The starting design is a helical minibinder of 94 residues, set against a DUF4116 domain-containing protein from Acinetobacter faecalis, possibly just one domain of it. The structures and binding effects described here are a model's predictions, and none has been measured.

Target: MNSSVYERISYADSLYNIKKDGLFLKFISNQDEEICFEAIKNNPRALKYAQYQNEEMCLLAVSNCGDLLKYVHERTELICLKALKNEGLAIRYIEAPTLEMCMAAVQQNGFALKYIRQQTEQLCKLAVKNNPYAIRYVQDKTEEICLIAVKNDGKTEPYRVCRRVNILRDYPDGLCCTKI

Starting design: MSELLAFMMQNGSIADLHAVAYAQNLKDIGKEAPKLSQKLAKAKTDEDLKEVYRDLKKLLKEFEKEADLDDKEVQEAIKEAKKFMKEFEKQFMN

Predicted starting complex, target first:
Amino acid sequence: MNSSVYERISYADSLYNIKKDGLFLKFISNQDEEICFEAIKNNPRALKYAQYQNEEMCLLAVSNCGDLLKYVHERTELICLKALKNEGLAIRYIEAPTLEMCMAAVQQNGFALKYIRQQTEQLCKLAVKNNPYAIRYVQDKTEEICLIAVKNDGKTEPYRVCRRVNILRDYPDGLCCTKI
Amino acid sequence: MSELLAFMMQNGSIADLHAVAYAQNLKDIGKEAPKLSQKLAKAKTDEDLKEVYRDLKKLLKEFEKEADLDDKEVQEAIKEAKKFMKEFEKQFMN
Repeated sequence: MNSSVYERISYADSLYNIKKDGLFLKFISNQDEEICFEAIKNNPRALKYAQYQNEEMCLLAVSNCGDLLKYVHERTELICLKALKNEGLAIRYIEAPTLEMCMAAVQQNGFALKYIRQQTEQLCKLAVKNNPYAIRYVQDKTEEICLIAVKNDGKTEPYRVCRRVNILRDYPDGLCCTKI
Repeated sequence: MSELLAFMMQNGSIADLHAVAYAQNLKDIGKEAPKLSQKLAKAKTDEDLKEVYRDLKKLLKEFEKEADLDDKEVQEAIKEAKKFMKEFEKQFMN
């Protein structure tokens, strides 16, 4: 086969296109770290196409958009924590999150509790304090956790959840959450 | 030849599989996609390019076997890869 007519994009043309649109990285087959980093600086979403990733690239990307954690090749603790501080729901991409990661996720977004399998009482309290509606994702609804959820007067859904599981019925008649 | 190279270089399927494989925690498949991209970058003949195509086809097969087929991103990646393969086979494998 005659290979003499191969025309490939030069390094200079690749860099020019990347500086105009970082997502052009998708079409560059022979990437190096410099091209990847320039693409990610232009558009953090270019991380999804980066053949080479380092810590600086990943931190830049996930601090801009935490959901990009799903495209990180090596999800180190530092990268995960940075991503979770931007987007707590990104914890769904972490197979075995540490307690610190879970706490960071729940502090950013109480609904992150939805994706945490091993819920501690501490995590559940943090989630419900962040957003009382997170009570719906609590696996073991204790009286203390439910009381935290309904303490923010005017939260009808948390109260309804707690009543459905019959936790608030232990209160005397006329004294069930005085300001519902 | 230059048509085949241009067609292969405009194809984003390898990059899509790379990204989605990592999003699916399929690291073995995710590591194979950049190797295939490098093979494409080194290709010098039409036969080299057709070998890259055959390797992509094999990689897609493995991906379909392991990935969550209910995932929207997975569905889109498979759809685009199959569209590319159908057009490749129509234009360059006759």

The binder's second helix lies across the target's Lys26, Lys48, Tyr49, Lys70, Tyr71 and His73. Its third helix runs past target Gln51 and Ser29 to Arg8, where the first helix also rests. From the fifth helix, binder Glu73 forms a salt bridge with target Lys70. Each candidate swaps binder residues in the parent, the best design so far.

Consider valine in place of Gly12 with asparagine in place of Tyr22, which is predicted to worsen binding greatly. In the parent's second helix, Gly12 grazes target Lys26 and Phe27, and Tyr22 rests on target His73. The candidate has no reliable pose, so crowding at one site cannot be separated from lost packing at the other.

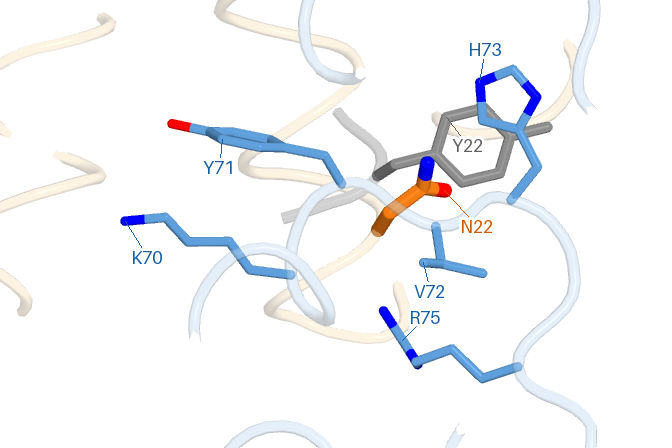
Asparagine in place of Tyr22 near target His73 and Arg75, with the old side chain gray, the new one orange and target residues blue. Throughout, dashed lines are the polar contacts of just the one model drawn; a bond that most other predictions lack is treated as absent in the text.

With phenylalanine in place of Met8, the binder's predicted affinity holds about steady. Neither side chain makes lasting contact with the target from this first-helix position, and the parent stays.

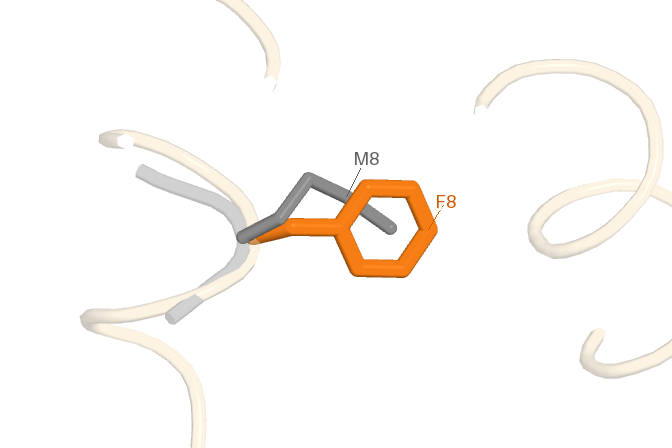
Phenylalanine in place of Met8, with no target residue close enough to draw.

Against the target, the form with arginine in place of Pro34 and serine in place of Thr45 is predicted to perform far better than the parent. In the third helix, proline packs against target Gln51, while the longer arginine also reaches Tyr52, an aromatic partner that suits its flat, charged tip. Ser45, in a loop, brushes target Tyr6, where threonine has no steady contact. Neither swap is tested alone, and both carry forward in the new parent.

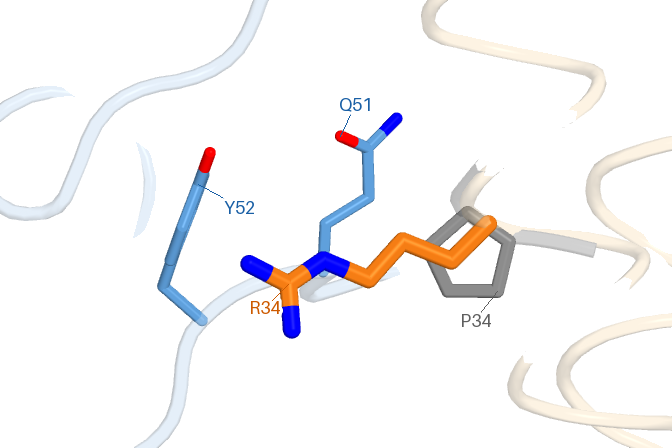
Arginine in place of Pro34, beside target Gln51 and Tyr52.

Computed against this parent, tryptophan in place of Gly12 is strongly negative for binding. The ring packs against target Lys26 and Phe27, which glycine only skims. Despite the added contact, the likely reading is that the helix needs a close approach here and a side chain obstructs it.

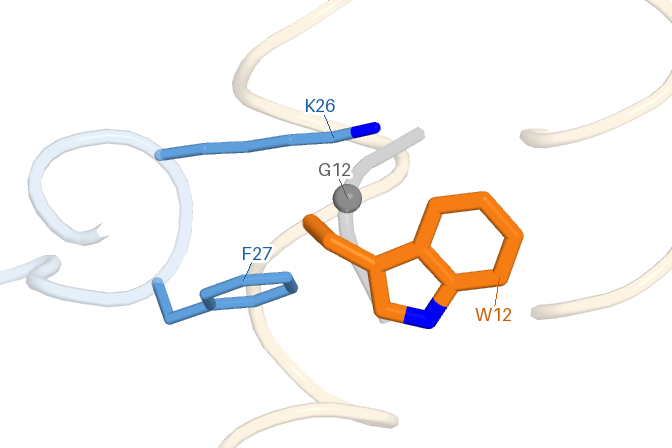
Tryptophan in place of Gly12, beside target Lys26 and Phe27.

With isoleucine in place of Gln10 and leucine in place of Asp16, the modelled interaction is severely undermined. Gln10 scarcely meets target Phe27, but Asp16, on the second helix, forms a salt bridge with target Lys26. Leucine cannot pair with that charge, a plausible cause, although the swaps come together and no dependable pose emerges.

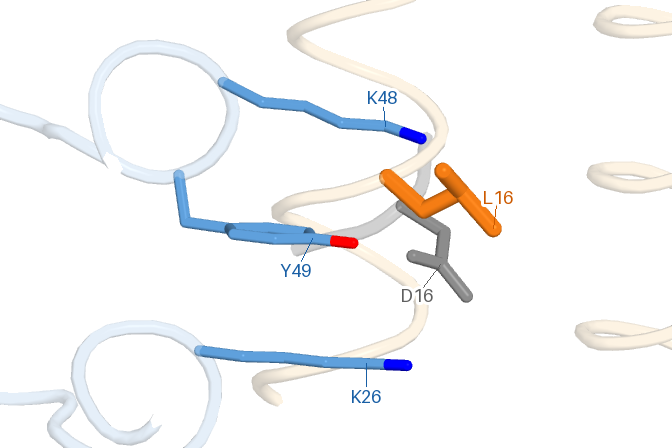
Leucine in place of Asp16, near target Lys26, Lys48 and Tyr49.

For the candidate with histidine in place of Lys27 and arginine in place of Ala43, predicted binding deteriorates. Position 27 stays at the fringe, near target His73. In the loop, Arg43 keeps alanine's backbone hydrogen bond to target Arg8 and adds contacts with Val5 and Tyr6. However, the pose shifts and binder Leu40 loses its own backbone bond to Arg8, which may outweigh the gains.

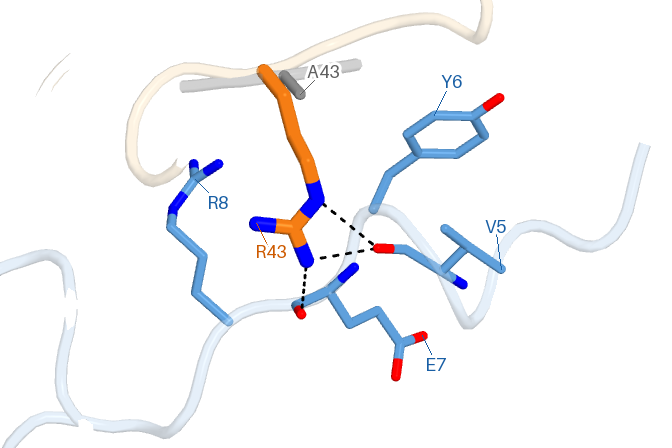
Arginine in place of Ala43, along target Val5 to Arg8.

Consider aspartate in place of Ser2, which is expected to worsen binding. At the binder's tip, serine lightly touches target Val5, whereas aspartate packs against it, and binder Ser45 gains a backbone bond to target Tyr6. A charge beside a nonpolar side chain may be costly, but the contacts give no clear answer.

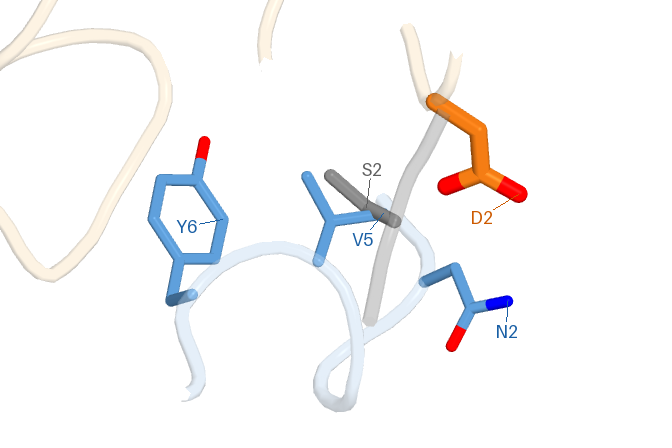
Aspartate in place of Ser2, near target Asn2, Val5 and Tyr6.

With arginine in place of Met9 and lysine in place of Arg34, the binder's computed affinity falls. Met9, in the first helix, skims target Phe27 and Ser29, while Arg9 bonds to the backbone of target Glu7. Lys34 still packs against target Gln51 and Tyr52 and bonds to the Gln51 backbone. These contacts do not explain the decline.

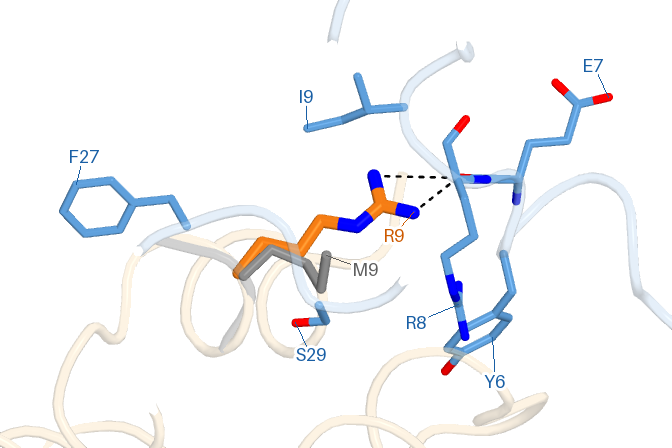
Arginine in place of Met9, near target Glu7, Arg8, Phe27 and Ser29.

The form with isoleucine in place of Gly12 and serine in place of Asp46 is predicted to perform far worse than the parent. Ile12 only grazes target Phe27, and binder Ala15 comes away from target Lys26. In the fourth helix, Ser46 keeps the backbone bond to target Tyr6 but loses aspartate's side-chain bond. Either swap could hurt, though the result again fits a shortage of room at position 12.

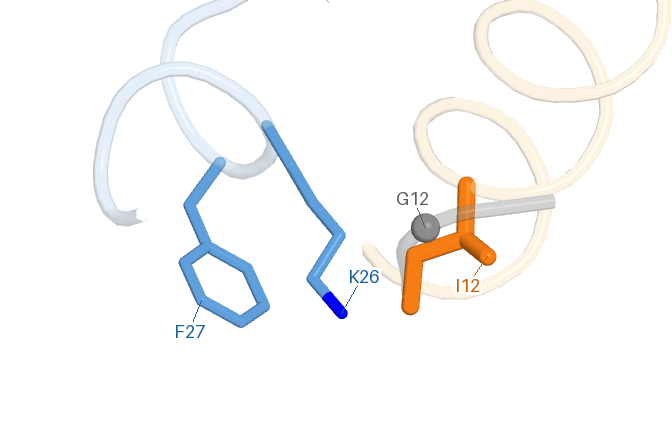
Isoleucine in place of Gly12, near target Lys26 and Phe27.

Computed against the parent, isoleucine in place of Leu5 with threonine in place of Tyr22 is negative for binding. Ile5 packs against target Tyr6 and Arg8 as leucine does. Thr22 retains the backbone bond to target Arg75 but rests on Tyr71 instead of His73. The lost ring contact may matter, as may putting beta-branched residues into helices.

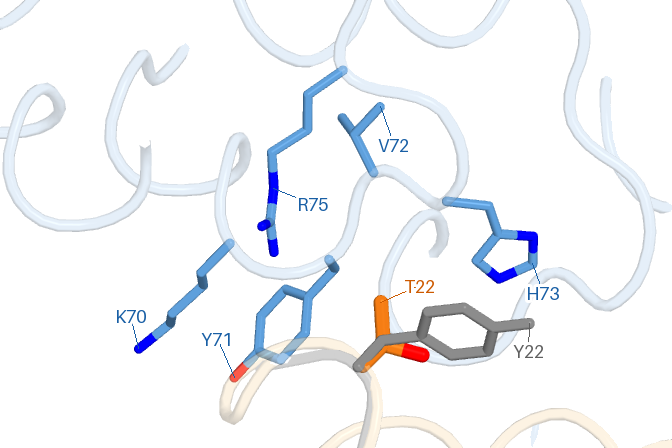
Threonine in place of Tyr22, near target Tyr71, His73 and Arg75.

Due to tyrosine in place of Ser37, the predicted interaction is badly undermined. The small third-helix serine sits lightly against target Ser29 and Gln51. Tyrosine packs against Gln51 and bonds to the backbone of target Lys26, but binder Ala15 loses its hold on that lysine, suggesting that the ring wedges the surfaces apart.

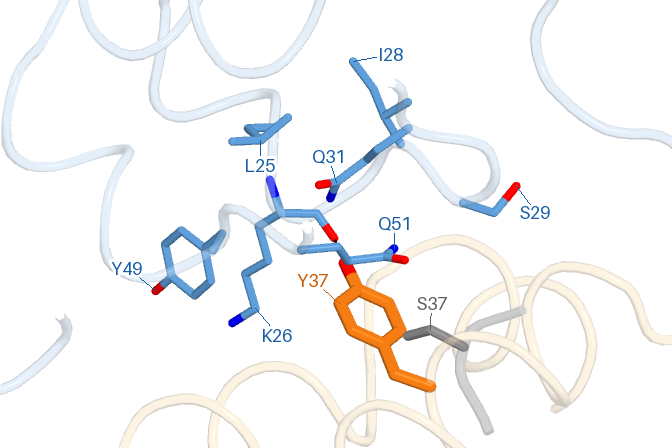
Tyrosine in place of Ser37, among target Lys26, Ser29 and Gln51.

For the candidate with valine in place of Gln38, modelled binding deteriorates sharply. The parent's glutamine reaches from the third helix to hydrogen bond with target Tyr52. Short, nonpolar valine hardly reaches Gln51 or Tyr52 and cannot make that bond, which probably explains the loss.

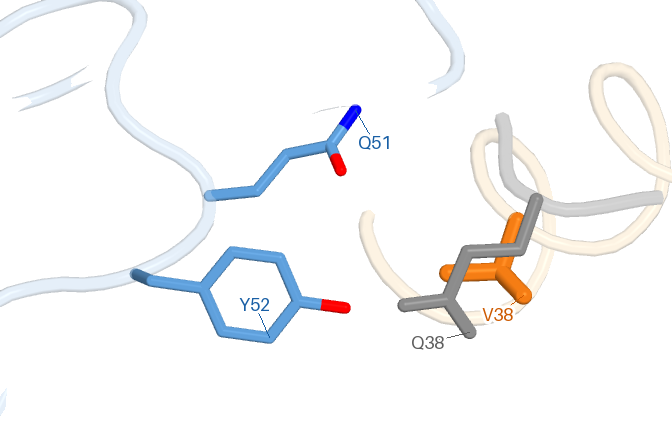
Valine in place of Gln38, near target Gln51 and Tyr52.

Consider arginine in place of Glu66, which is predicted to worsen binding. Neither residue engages the target steadily from the fourth helix, so contacts offer no explanation. The charge reversal might affect the binder's own fold.

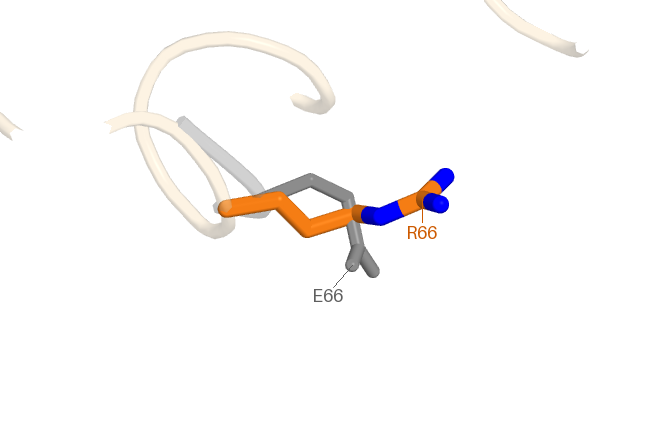
Arginine in place of Glu66, with no target residue close enough to draw.

With lysine in place of Glu3, the binder's expected affinity rises. This first-helix position has no stable target contact before or after, so any benefit is presumably indirect. Lys3 carries forward in the new parent.

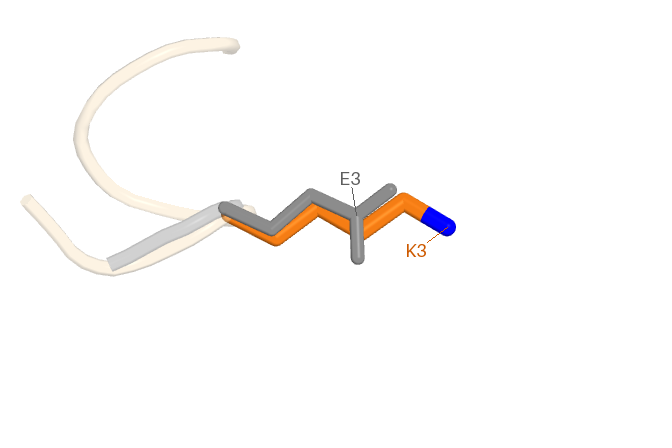
Lysine in place of Glu3, with no target residue near enough to show.

The form with tryptophan in place of Ala23 and glutamine in place of Ala43 is predicted to perform far worse than the parent. Ala23, on the second helix, nestles against target Lys70 and Tyr71, with a backbone bond to Lys70, while Ala43 bonds through its backbone to target Arg8. The candidate finds no trustworthy pose. Tryptophan may be too large for its snug site, but its effect is not isolated.

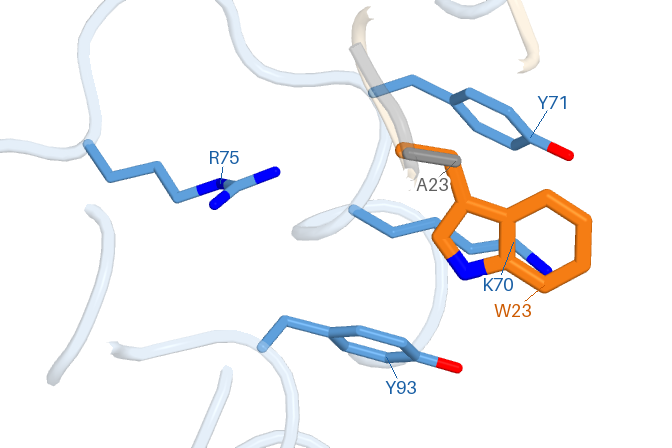
Tryptophan in place of Ala23, laid onto the parent's pose near target Lys70 and Tyr71.

Computed against the parent, phenylalanine in place of His18 with arginine in place of Lys44 is positive for binding. On the second helix, histidine's hydrogen bond to target His73 gives way to a nonpolar ring packed among Tyr49, Ala50, Gln51 and His73. Loop position 44 only brushes target Tyr6 either way. Binder Asp16 and Ala19 gain contact with target Tyr49, and Ser37 bonds to the target's Ser29 backbone, while binder Tyr22, Ala23 and Arg34 lose hydrogen bonds. Broader packing by Phe18 is a plausible but unisolated cause, and both swaps are kept.

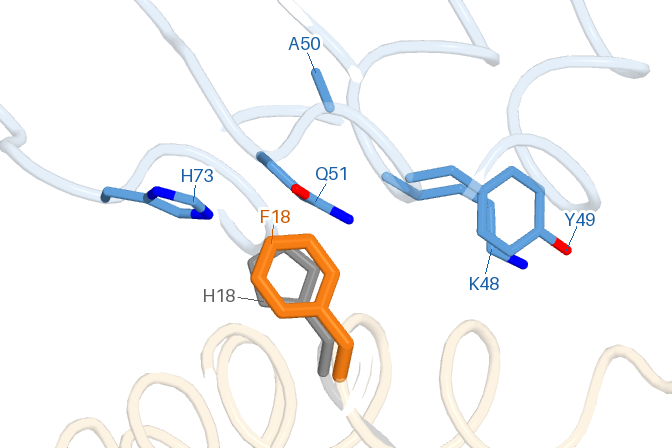
Phenylalanine in place of His18, among target Tyr49, Ala50, Gln51 and His73.

This candidate is the best overall, differing from the start by Lys3, Phe18, Arg34, Arg44 and Ser45. It is predicted to bind far better than the starting design, and its modelled interface is confident.

Final design: MSKLLAFMMQNGSIADLFAVAYAQNLKDIGKEARKLSQKLAKARSDEDLKEVYRDLKKLLKEFEKEADLDDKEVQEAIKEAKKFMKEFEKQFMN

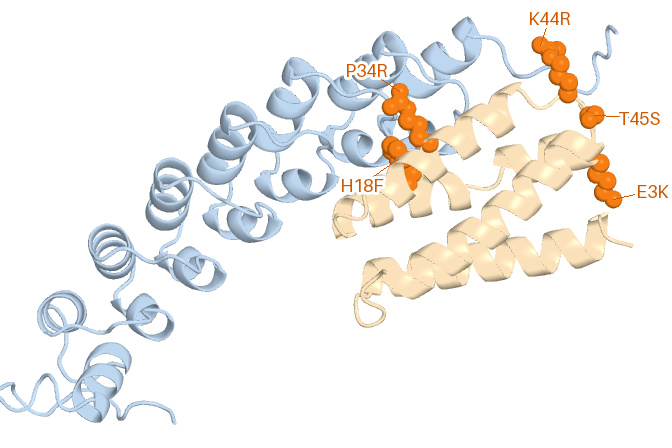
The final complex, with the target pale blue, the binder pale orange and side chains that differ from the start as orange spheres.

For this target, the predictions favor a close-lying second helix, with glycine at binder position 12, alanines at 15, 19 and 23, and aromatic rings at 18 and 22 around target His73. On the third helix they favor arginine at 34, a small serine at 37 and glutamine at 38, facing target Ser29, Gln51 and Tyr52. The favored design also pairs binder Asp16 and Glu73 with the target's lysines, and holds target Tyr6 and Arg8 through Leu5, Asp46 and the backbone of positions 40, 41 and 43. Away from the interface, Lys3 and Glu66 are preferred for unclear reasons.

The clearest things to avoid are bulk at binder positions 12 and 37 and loss of the hydrogen-bonding side chain at 38. Paired swaps also caution against removing the charge at 16, shrinking 22, or enlarging 23 or 43. Added contacts often accompany weaker predicted binding here, so a larger side chain is best judged by how the rest of the interface sits around it.